Designing a small binder for signal peptidase I

A histidine sits on a loop among arginines, leucines and prolines at this site on signal peptidase I from an Armatimonadota bacterium. The binder is a 68-residue helical protein that faces the site with its third and fourth helices. All structures and binding outcomes here are computed predictions, and none has been measured.

Target sequence: MRWRRWLYFAGAVLAVRALNPASIAVVEGHSMEPTLRNGQLFVVDRLRYRLAPVSRGDVIAFRHGHDIYVKRVVALGGETVWLLVRPATQSVELIEPPLVRPLRRATARHPSLGYLERQVVPQGHVFVVGDHRRVSYDSRDFGPVPLAAVSGRAYW

Starting binder: MTLDEFLDRLPNDPSLTDDDLREILRGVPAEEGARAIVAFLLDNPEHADILDVADEVYDAKEAEEAAQ

A model of the two together, with the target as the first chain:
């Protein structure tokens, strides 16, 4: 009787390890400040998105190139984002909806400020931005992230 | 008070008025003023109305120049 319970427990442990359900990570950099600070520990939940889809506002871990990034989802597949492209400062800025009309007017008046770009996020992708927008390398730089590249949801 | 100082204080200082901004912008080139205001609004979108104040000042300046 007790021996069979141990087999069930051992089987459950092996199943959890095979699924690789979570890991602990350390924040490197300042792109998610003040939400996550450099050197802060957080948990990556790798099961969350096997159970439910990514939601707007989630903080996710994902692979881009050789690195793992942590950023906030600001738009889902099929949604529209507006970007201010500023060649003079070599920057691309995500525009909150109330600013779209005023900034379209401002850039028409002052072309040196840049121009607005409308982008529809592809299906199967998310648009991610760091909470510390001035220092973050994110979808404004490298475009939407495919869901296949998402490692999991961050918790802290 | 400079434009940068005004914009730094605006979110937390209710004593600042649109007239304060109008006076500051009269002394600032239009493109420089618009650039500073846009940079501020990216972090403070709730203050979008200050672009209307800036446009008012710049329209007035352009009208004065055209009349000469």
């Amino acid at each position: 009787m007790r021996w069979r319970r141990w087999l069930y427990f051992a089987g459950a442990v092996l199943a959890v390890r095979a699924l690789n359900p979570a890991s602990i990570a350390v924040v490197e950099g300042h792109s998610m400040e003040p939400t996550l600070r450099n050197g802060q520990l957080f948990v990556v939940d790798r099961l969350r998105y096997r159970l439910a889809p990514v939601s707007r506002g989630d903080v996710i871990a994902f692979r881009h190139g050789h690195d793992i990034y942590v950023k906030r989802v600001v738009a889902l597949g099929g949604e529209t984002v507006w970007l201010l492209v500023r060649p003079a400062t070599q920057s691309v800025e995500l525009i909150e909806p109330p600013l779209v009309r005023p900034l379209r007017r401002a850039t028409a008046r002052h072309p040196s400020l840049g121009y607005l770009e409308r982008q529809v996020v592809p299906q199967g992708h998310v648009f991610v931005v760091g909470d510390h927008r001035r220092v973050s390398y994110d979808s404004r730089d490298f475009g939407p992230v495919p869901l296949a590249a998402v490692s999991g949801r961050a918790y802290w | 008070m400079t434009l940068d100082e005004f914009l730094d204080r605006l979110p937390n200082d209710p004593s600042l008025t649109d007239d304060d901004l109008r006076e500051i912008l009269r002394g600032v080139p239009a493109e420089e003023g618009a650039r500073a205001i846009v940079a501020f609004l990216l972090d403070n979108p709730e203050h979008a109305d200050i672009l209307d104040v800036a446009d008012e000042v710049y329209d007035a300046k352009e009208a004065e120049e055209a009349a000469q």

Each step makes one or more swaps in the current lead, the best design so far, and is compared with it.

What happens when the binder's Arg35, which rests against the target's Leu113 from helix 3, becomes Glu? The design ranks higher and takes the lead. Glu35 keeps that contact and forms a salt bridge with the target's Arg86, probably turning repulsion into attraction. The binder's Val38 also reaches Leu113, and its Tyr58 settles against the target's His110.

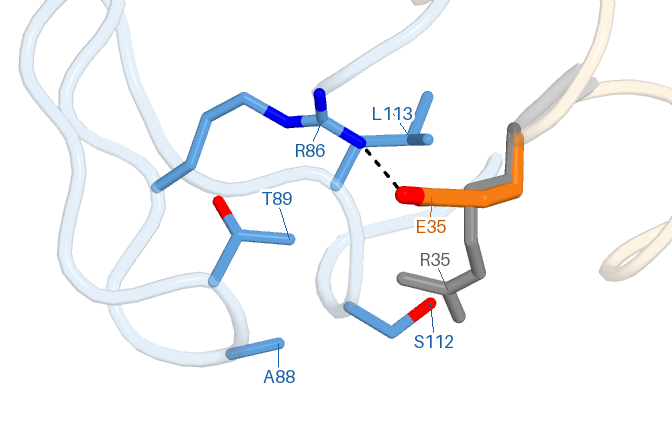
Arg35 to Glu near the target's Arg86, Ser112 and Leu113, with the old side chain gray, the new one orange and target residues blue. Only one of the repeated predictions is pictured each time, with dashes for its possible hydrogen bonds; some don't hold up in repeat predictions, and the text doesn't count them.

Tyr58, on helix 4, lies against the target's Arg109 and His110, so what does Tyr58 to Phe do? The ranking holds about level, and Tyr stays. Phe only grazes those residues, suggesting that the ring's snug fit contributes little.

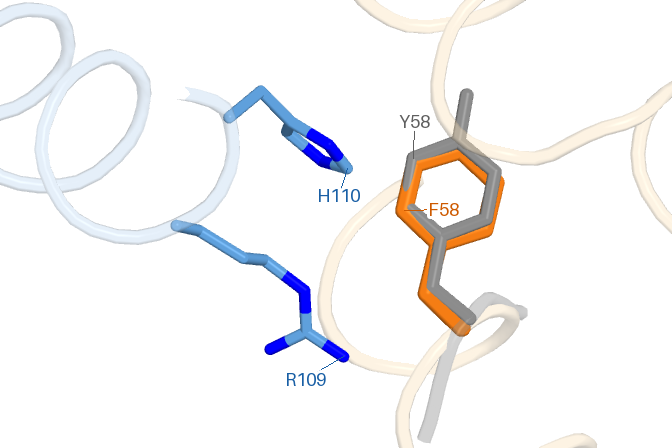
Tyr58 to Phe beside the target's Arg109 and His110.

How about Glu31 to Arg with Glu62 to Asp, where Glu31 hydrogen-bonds to the target's Ser112 and Glu62 pairs with its Arg109? The variant ranks far lower, with no reliable placement on the target. Added positive charge and a shorter acid could each be responsible.

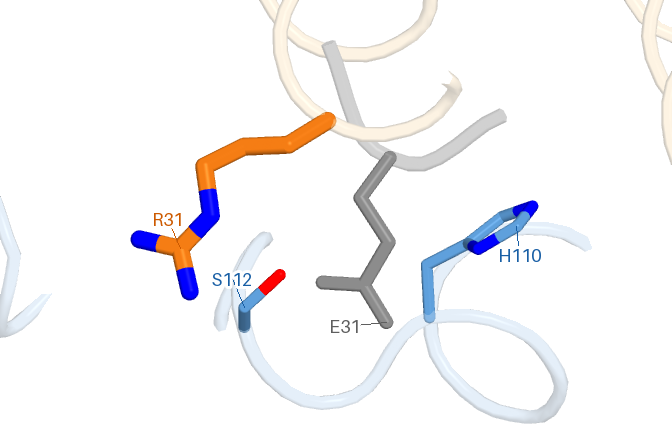
Glu31 to Arg near the target's His110 and Ser112.

Asp55 bridges the target's Arg105 and Arg109, while Tyr58 leans on Arg109 and His110. What follows from Asp55 to Glu with Tyr58 to Asp? This pair ranks higher, and both swaps carry forward. Glu55 pairs with Arg105, and Asp58 hydrogen-bonds to His110. Extra negative charge plausibly suits this basic patch, though neither swap can be credited alone.

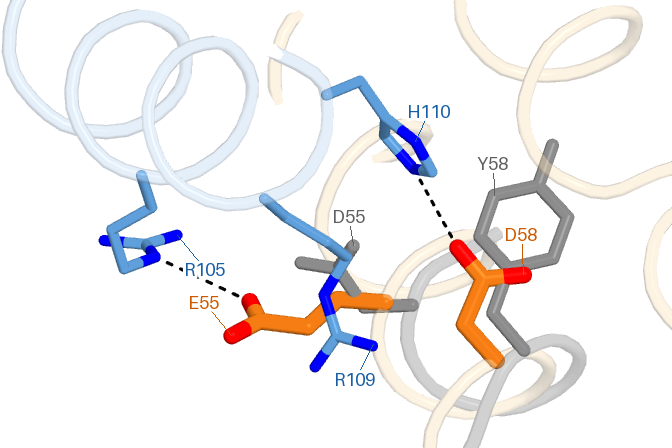
Asp55 to Glu and Tyr58 to Asp by the target's Arg105, Arg109 and His110.

What comes of combining Asp4 to Glu, Leu51 to Tyr and Asp58 to Phe? Asp4 has no lasting target contact, Leu51 sits against the target's Pro102 and Ala106, and Asp58 bonds to His110. The result ranks far lower. Its position on the target is uncertain, so contacts cannot explain the drop.

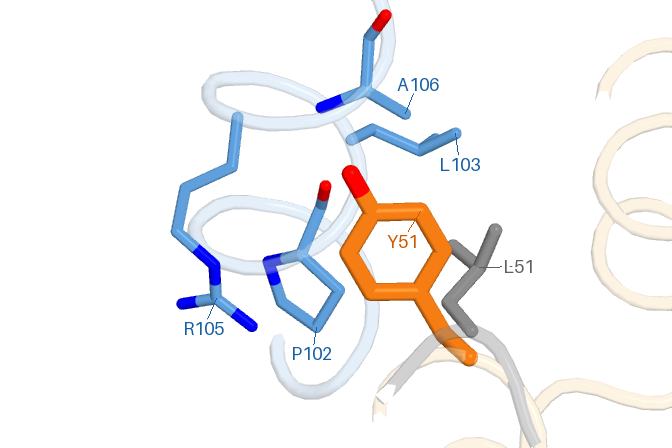
Leu51 to Tyr, laid onto the earlier pose, near the target's Pro102, Arg105 and Ala106.

Now consider Glu31 to Tyr, Leu42 to Arg and Leu51 to Val. How does the binder respond, given that the old residues touch the target's His110, Glu93, and Pro102 with Ala106, respectively? It ranks far lower and finds no dependable pose. Losing an acid, adding a base and trimming a hydrophobic side chain are all possible causes.

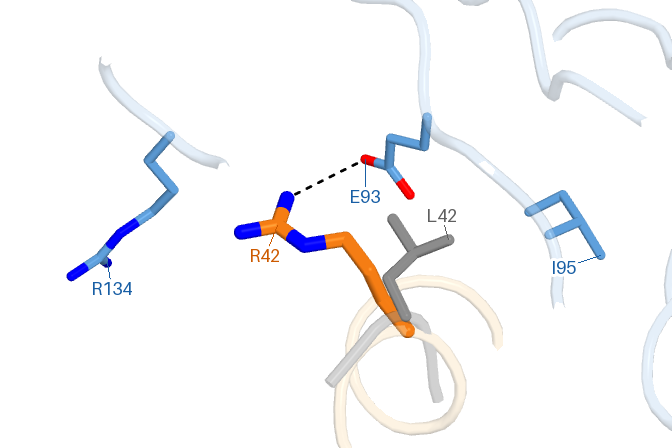
Leu42 to Arg near the target's Glu93, Ile95 and Arg134.

What if Leu51 to Tyr and Asp58 to Phe are made alone, replacing the residues that meet the target's Pro102, Ala106 and His110? The design ranks far lower. The binder sits differently, with Tyr51 against Arg105 and Ala106 and Phe58 lacking a steady partner. The Asp4 swap is therefore not needed for such a fall.

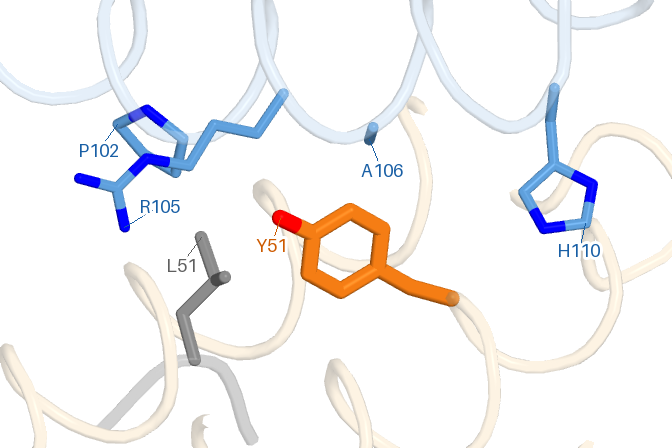
Leu51 to Tyr near the target's Pro102, Arg105 and Ala106, with the old binder laid onto the new pose.

The binder's Ala30 brushes His110, its Leu41 lies on Leu99, and its Glu55 pairs with Arg105. Where do Ala30 to Gln, Leu41 to Tyr and Glu55 to Val leave it? It ranks far lower, without a trustworthy pose. Val cannot form a salt bridge, and Tyr may crowd Leu99.

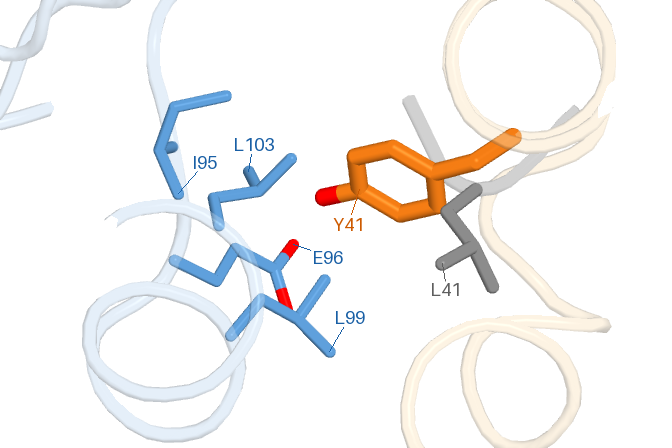
Leu41 to Tyr near the target's Ile95, Glu96, Leu99 and Leu103.

What about Glu55 to Asp with Asp59 to Phe, at the acids paired with the target's Arg105 and Arg109, respectively? This version ranks lower. Asp55 still reaches Arg105, but Phe59 hardly meets Arg109. That lost salt bridge is a likely cost, although the shorter acid may contribute.

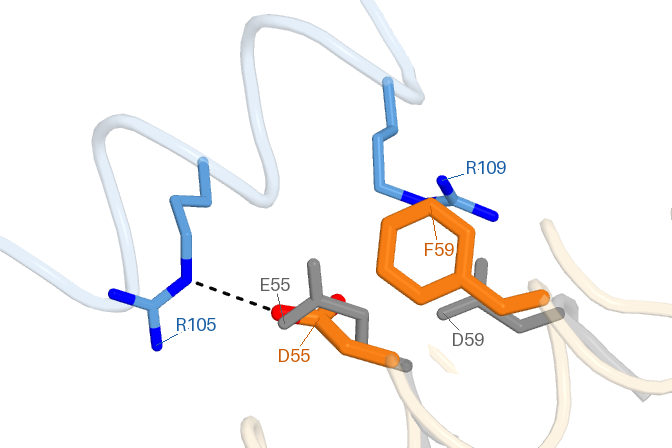
Glu55 to Asp and Asp59 to Phe facing the target's Arg105 and Arg109.

Leu42 touches the target's Glu93, Asp58 bonds to its His110, and Glu62 pairs with its Arg109. How do Leu42 to Tyr, Asp58 to Asn and Glu62 to Lys fare? Together they rank far lower. Tyr42 adds contact with Ile95 and Glu55 meets Arg109, but Asn58 only skims His110 and Lys62 has no stable partner. The lost negative charge probably outweighs the extra packing.

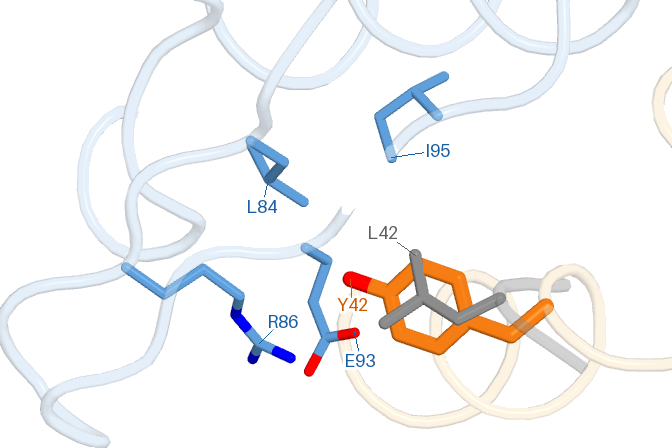
Leu42 to Tyr near the target's Leu84, Arg86, Glu93 and Ile95.

What does Ala30 to Gln do alone, at a position just brushing the target's His110? The ranking is essentially unchanged, and Ala stays. Gln is equally peripheral, which points to the Leu41 or Glu55 swap behind the earlier drop involving Gln30.

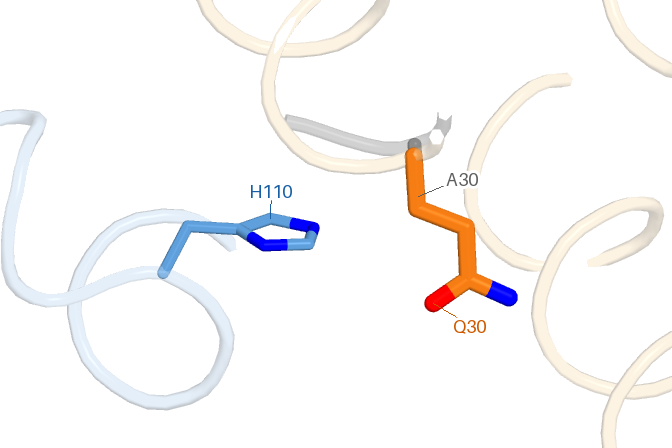
Ala30 to Gln beside the target's His110.

Suppose Glu55 goes to Asp and Asp58 to Leu, at the partners of the target's Arg105 and His110. Where does that design land? It ranks far lower. Asp55 retains the Arg105 bridge, while Leu58 rests on His110 without hydrogen bonding. Hydrophobic contact seems a poor substitute for the acid, though Leu58 is not tested alone.

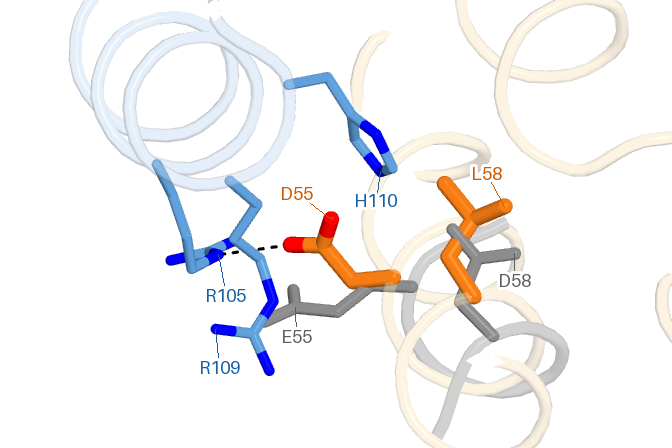
Glu55 to Asp and Asp58 to Leu by the target's Arg105, Arg109 and His110.

Glu35 pairs with the target's Arg86 and touches its Leu113, so how does Glu35 to Asp compare? It ranks about the same, and Glu remains. Asp keeps both interactions, suggesting that the acid's exact length matters little here.

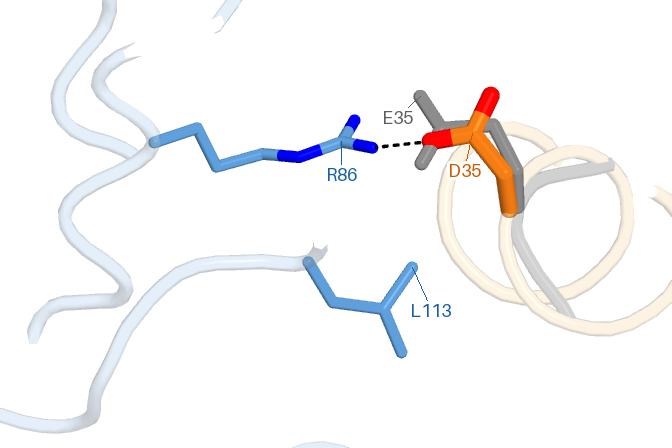
Glu35 to Asp near the target's Arg86 and Leu113.

What results from Glu35 to Phe, Ala39 to Asp and Leu51 to Tyr? Glu35 meets the target's Arg86 and Leu113, Ala39 has no regular partner, and Leu51 covers Pro102 and Ala106. The trio ranks higher and becomes the current lead. Asp39 takes over the Arg86 bridge from one helical turn away, while Phe35 lies against Ser112 and Leu113. Tyr51 spans Pro102, Arg105 and Ala106, and the binder's Ala48 meets Pro98, though Asp58 loses its His110 hydrogen bond.

Broader packing with the charge pair preserved may explain the gain, but no swap is isolated. Tyr51 evidently can fit, so its earlier setbacks may reflect the accompanying Phe58.

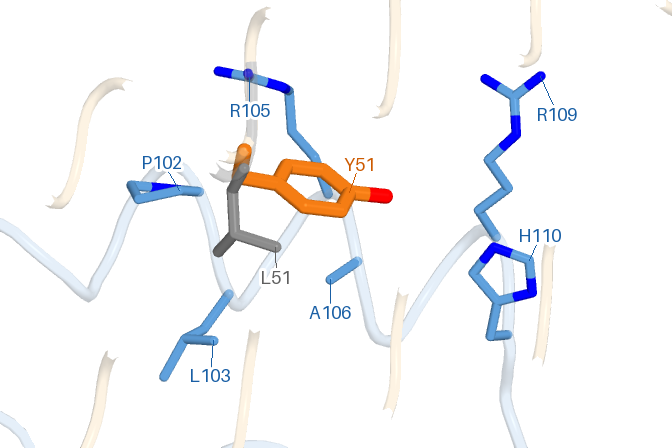
Leu51 to Tyr near the target's Pro102, Arg105 and Ala106.

Phe35 now lies on the target's Ser112 and Leu113, Asp58 grazes Arg109 and His110, and Ala60 makes no steady contact. What do Phe35 to Glu, Asp58 to Leu and Ala60 to Val bring? The design ranks far lower and cannot be placed reliably. The cause is unresolved, although replacing Asp58 again accompanies a steep fall.

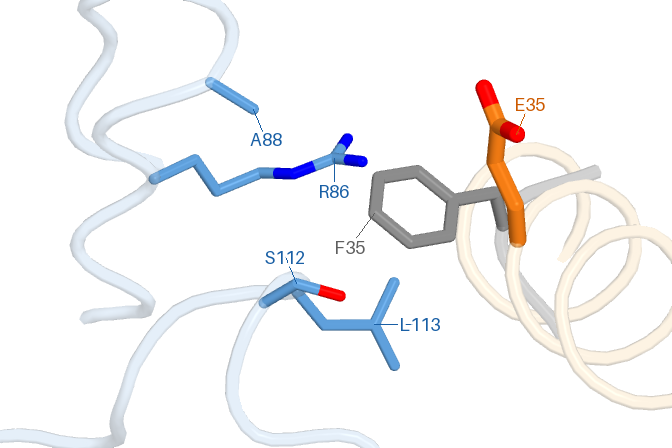
Phe35 to Glu, laid onto the earlier pose, near the target's Arg86, Ser112 and Leu113.

How does Tyr51 to Arg alter things, where the ring covers the target's Pro102, Arg105 and Ala106? The variant ranks lower. Arg51 instead pairs with Glu96 and touches Pro98 and Leu99, while Ala48 loses Pro98. The new salt bridge apparently does not repay the packing given up.

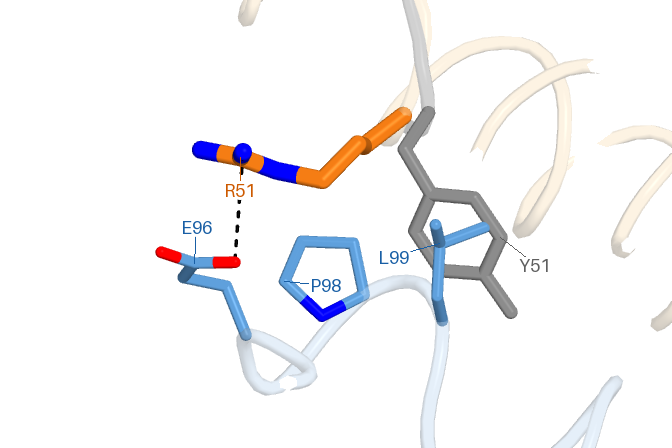
Tyr51 to Arg near the target's Glu96, Pro98 and Leu99, with the old binder laid onto the new pose.

What is the effect of Val38 to Ile, Pro45 to Met and Ala48 to Phe? Val38 touches the target's Leu103 and Leu113, the loop residue Pro45 meets Glu96 and Leu99, and Ala48 meets Pro98. The combination ranks far lower. Ile38 keeps the same partners, Met45 lies on Pro98 and Leu99, and Phe48 on Leu99 and Pro102, while Tyr51 loses Arg105. Extra bulk may disturb the fit, or losing proline may loosen the loop.

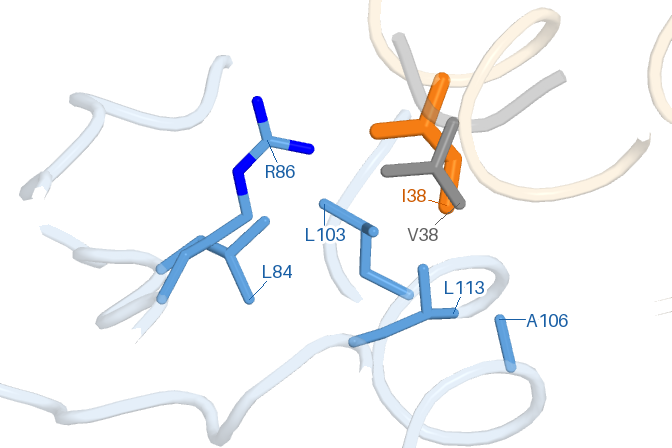
Val38 to Ile near the target's Leu103, Ala106 and Leu113.

The best design overall carries Phe35, Asp39, Tyr51, Glu55 and Asp58. It ranks far higher than the start, with a confidently predicted interface.

Final binder: MTLDEFLDRLPNDPSLTDDDLREILRGVPAEEGAFAIVDFLLDNPEHADIYDVAEEVDDAKEAEEAAQ

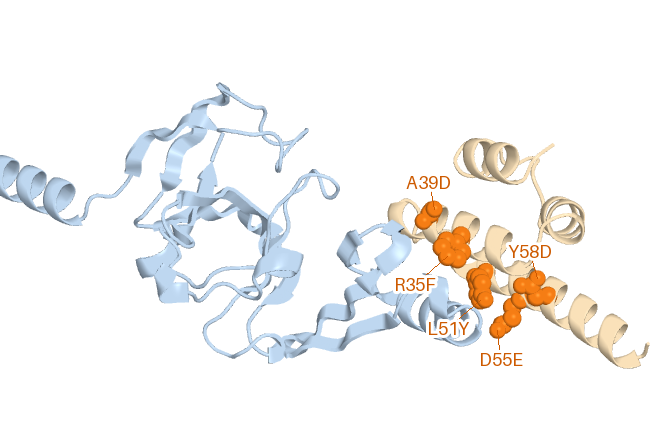
The final complex, with the target pale blue, the binder pale orange and side chains that differ from the start as orange spheres.

For this target, the predictions favor a hydrophobic core bordered by acids. In the core, the binder's Phe35 and Val38 cover the target's Leu113, with Val38 also on Leu103. Leu41 and Pro45 meet Leu99, small Ala48 meets Pro98, and aromatic Tyr51 spans Pro102 to Ala106. Nearby, Ala34 touches His110 and Leu42 touches Glu93.

Around the edge, the predictions favor a binder acid at 35 or 39 for the target's Arg86, at 52 and 55 for Arg105, and at 59 and 62 for Arg109. Asp43 pairs with Arg134, and Glu31 hydrogen-bonds to Ser112. Asp58 seems worth keeping even without its hydrogen bond, while position 30 accepts Ala or Gln.

They disfavor Arg at 51, trading the helix 4 acids for neutral or basic residues, and enlarging 38, 45 and 48 together. Most of these cautions come from combined swaps, so they apply more firmly to the pattern than to any one residue.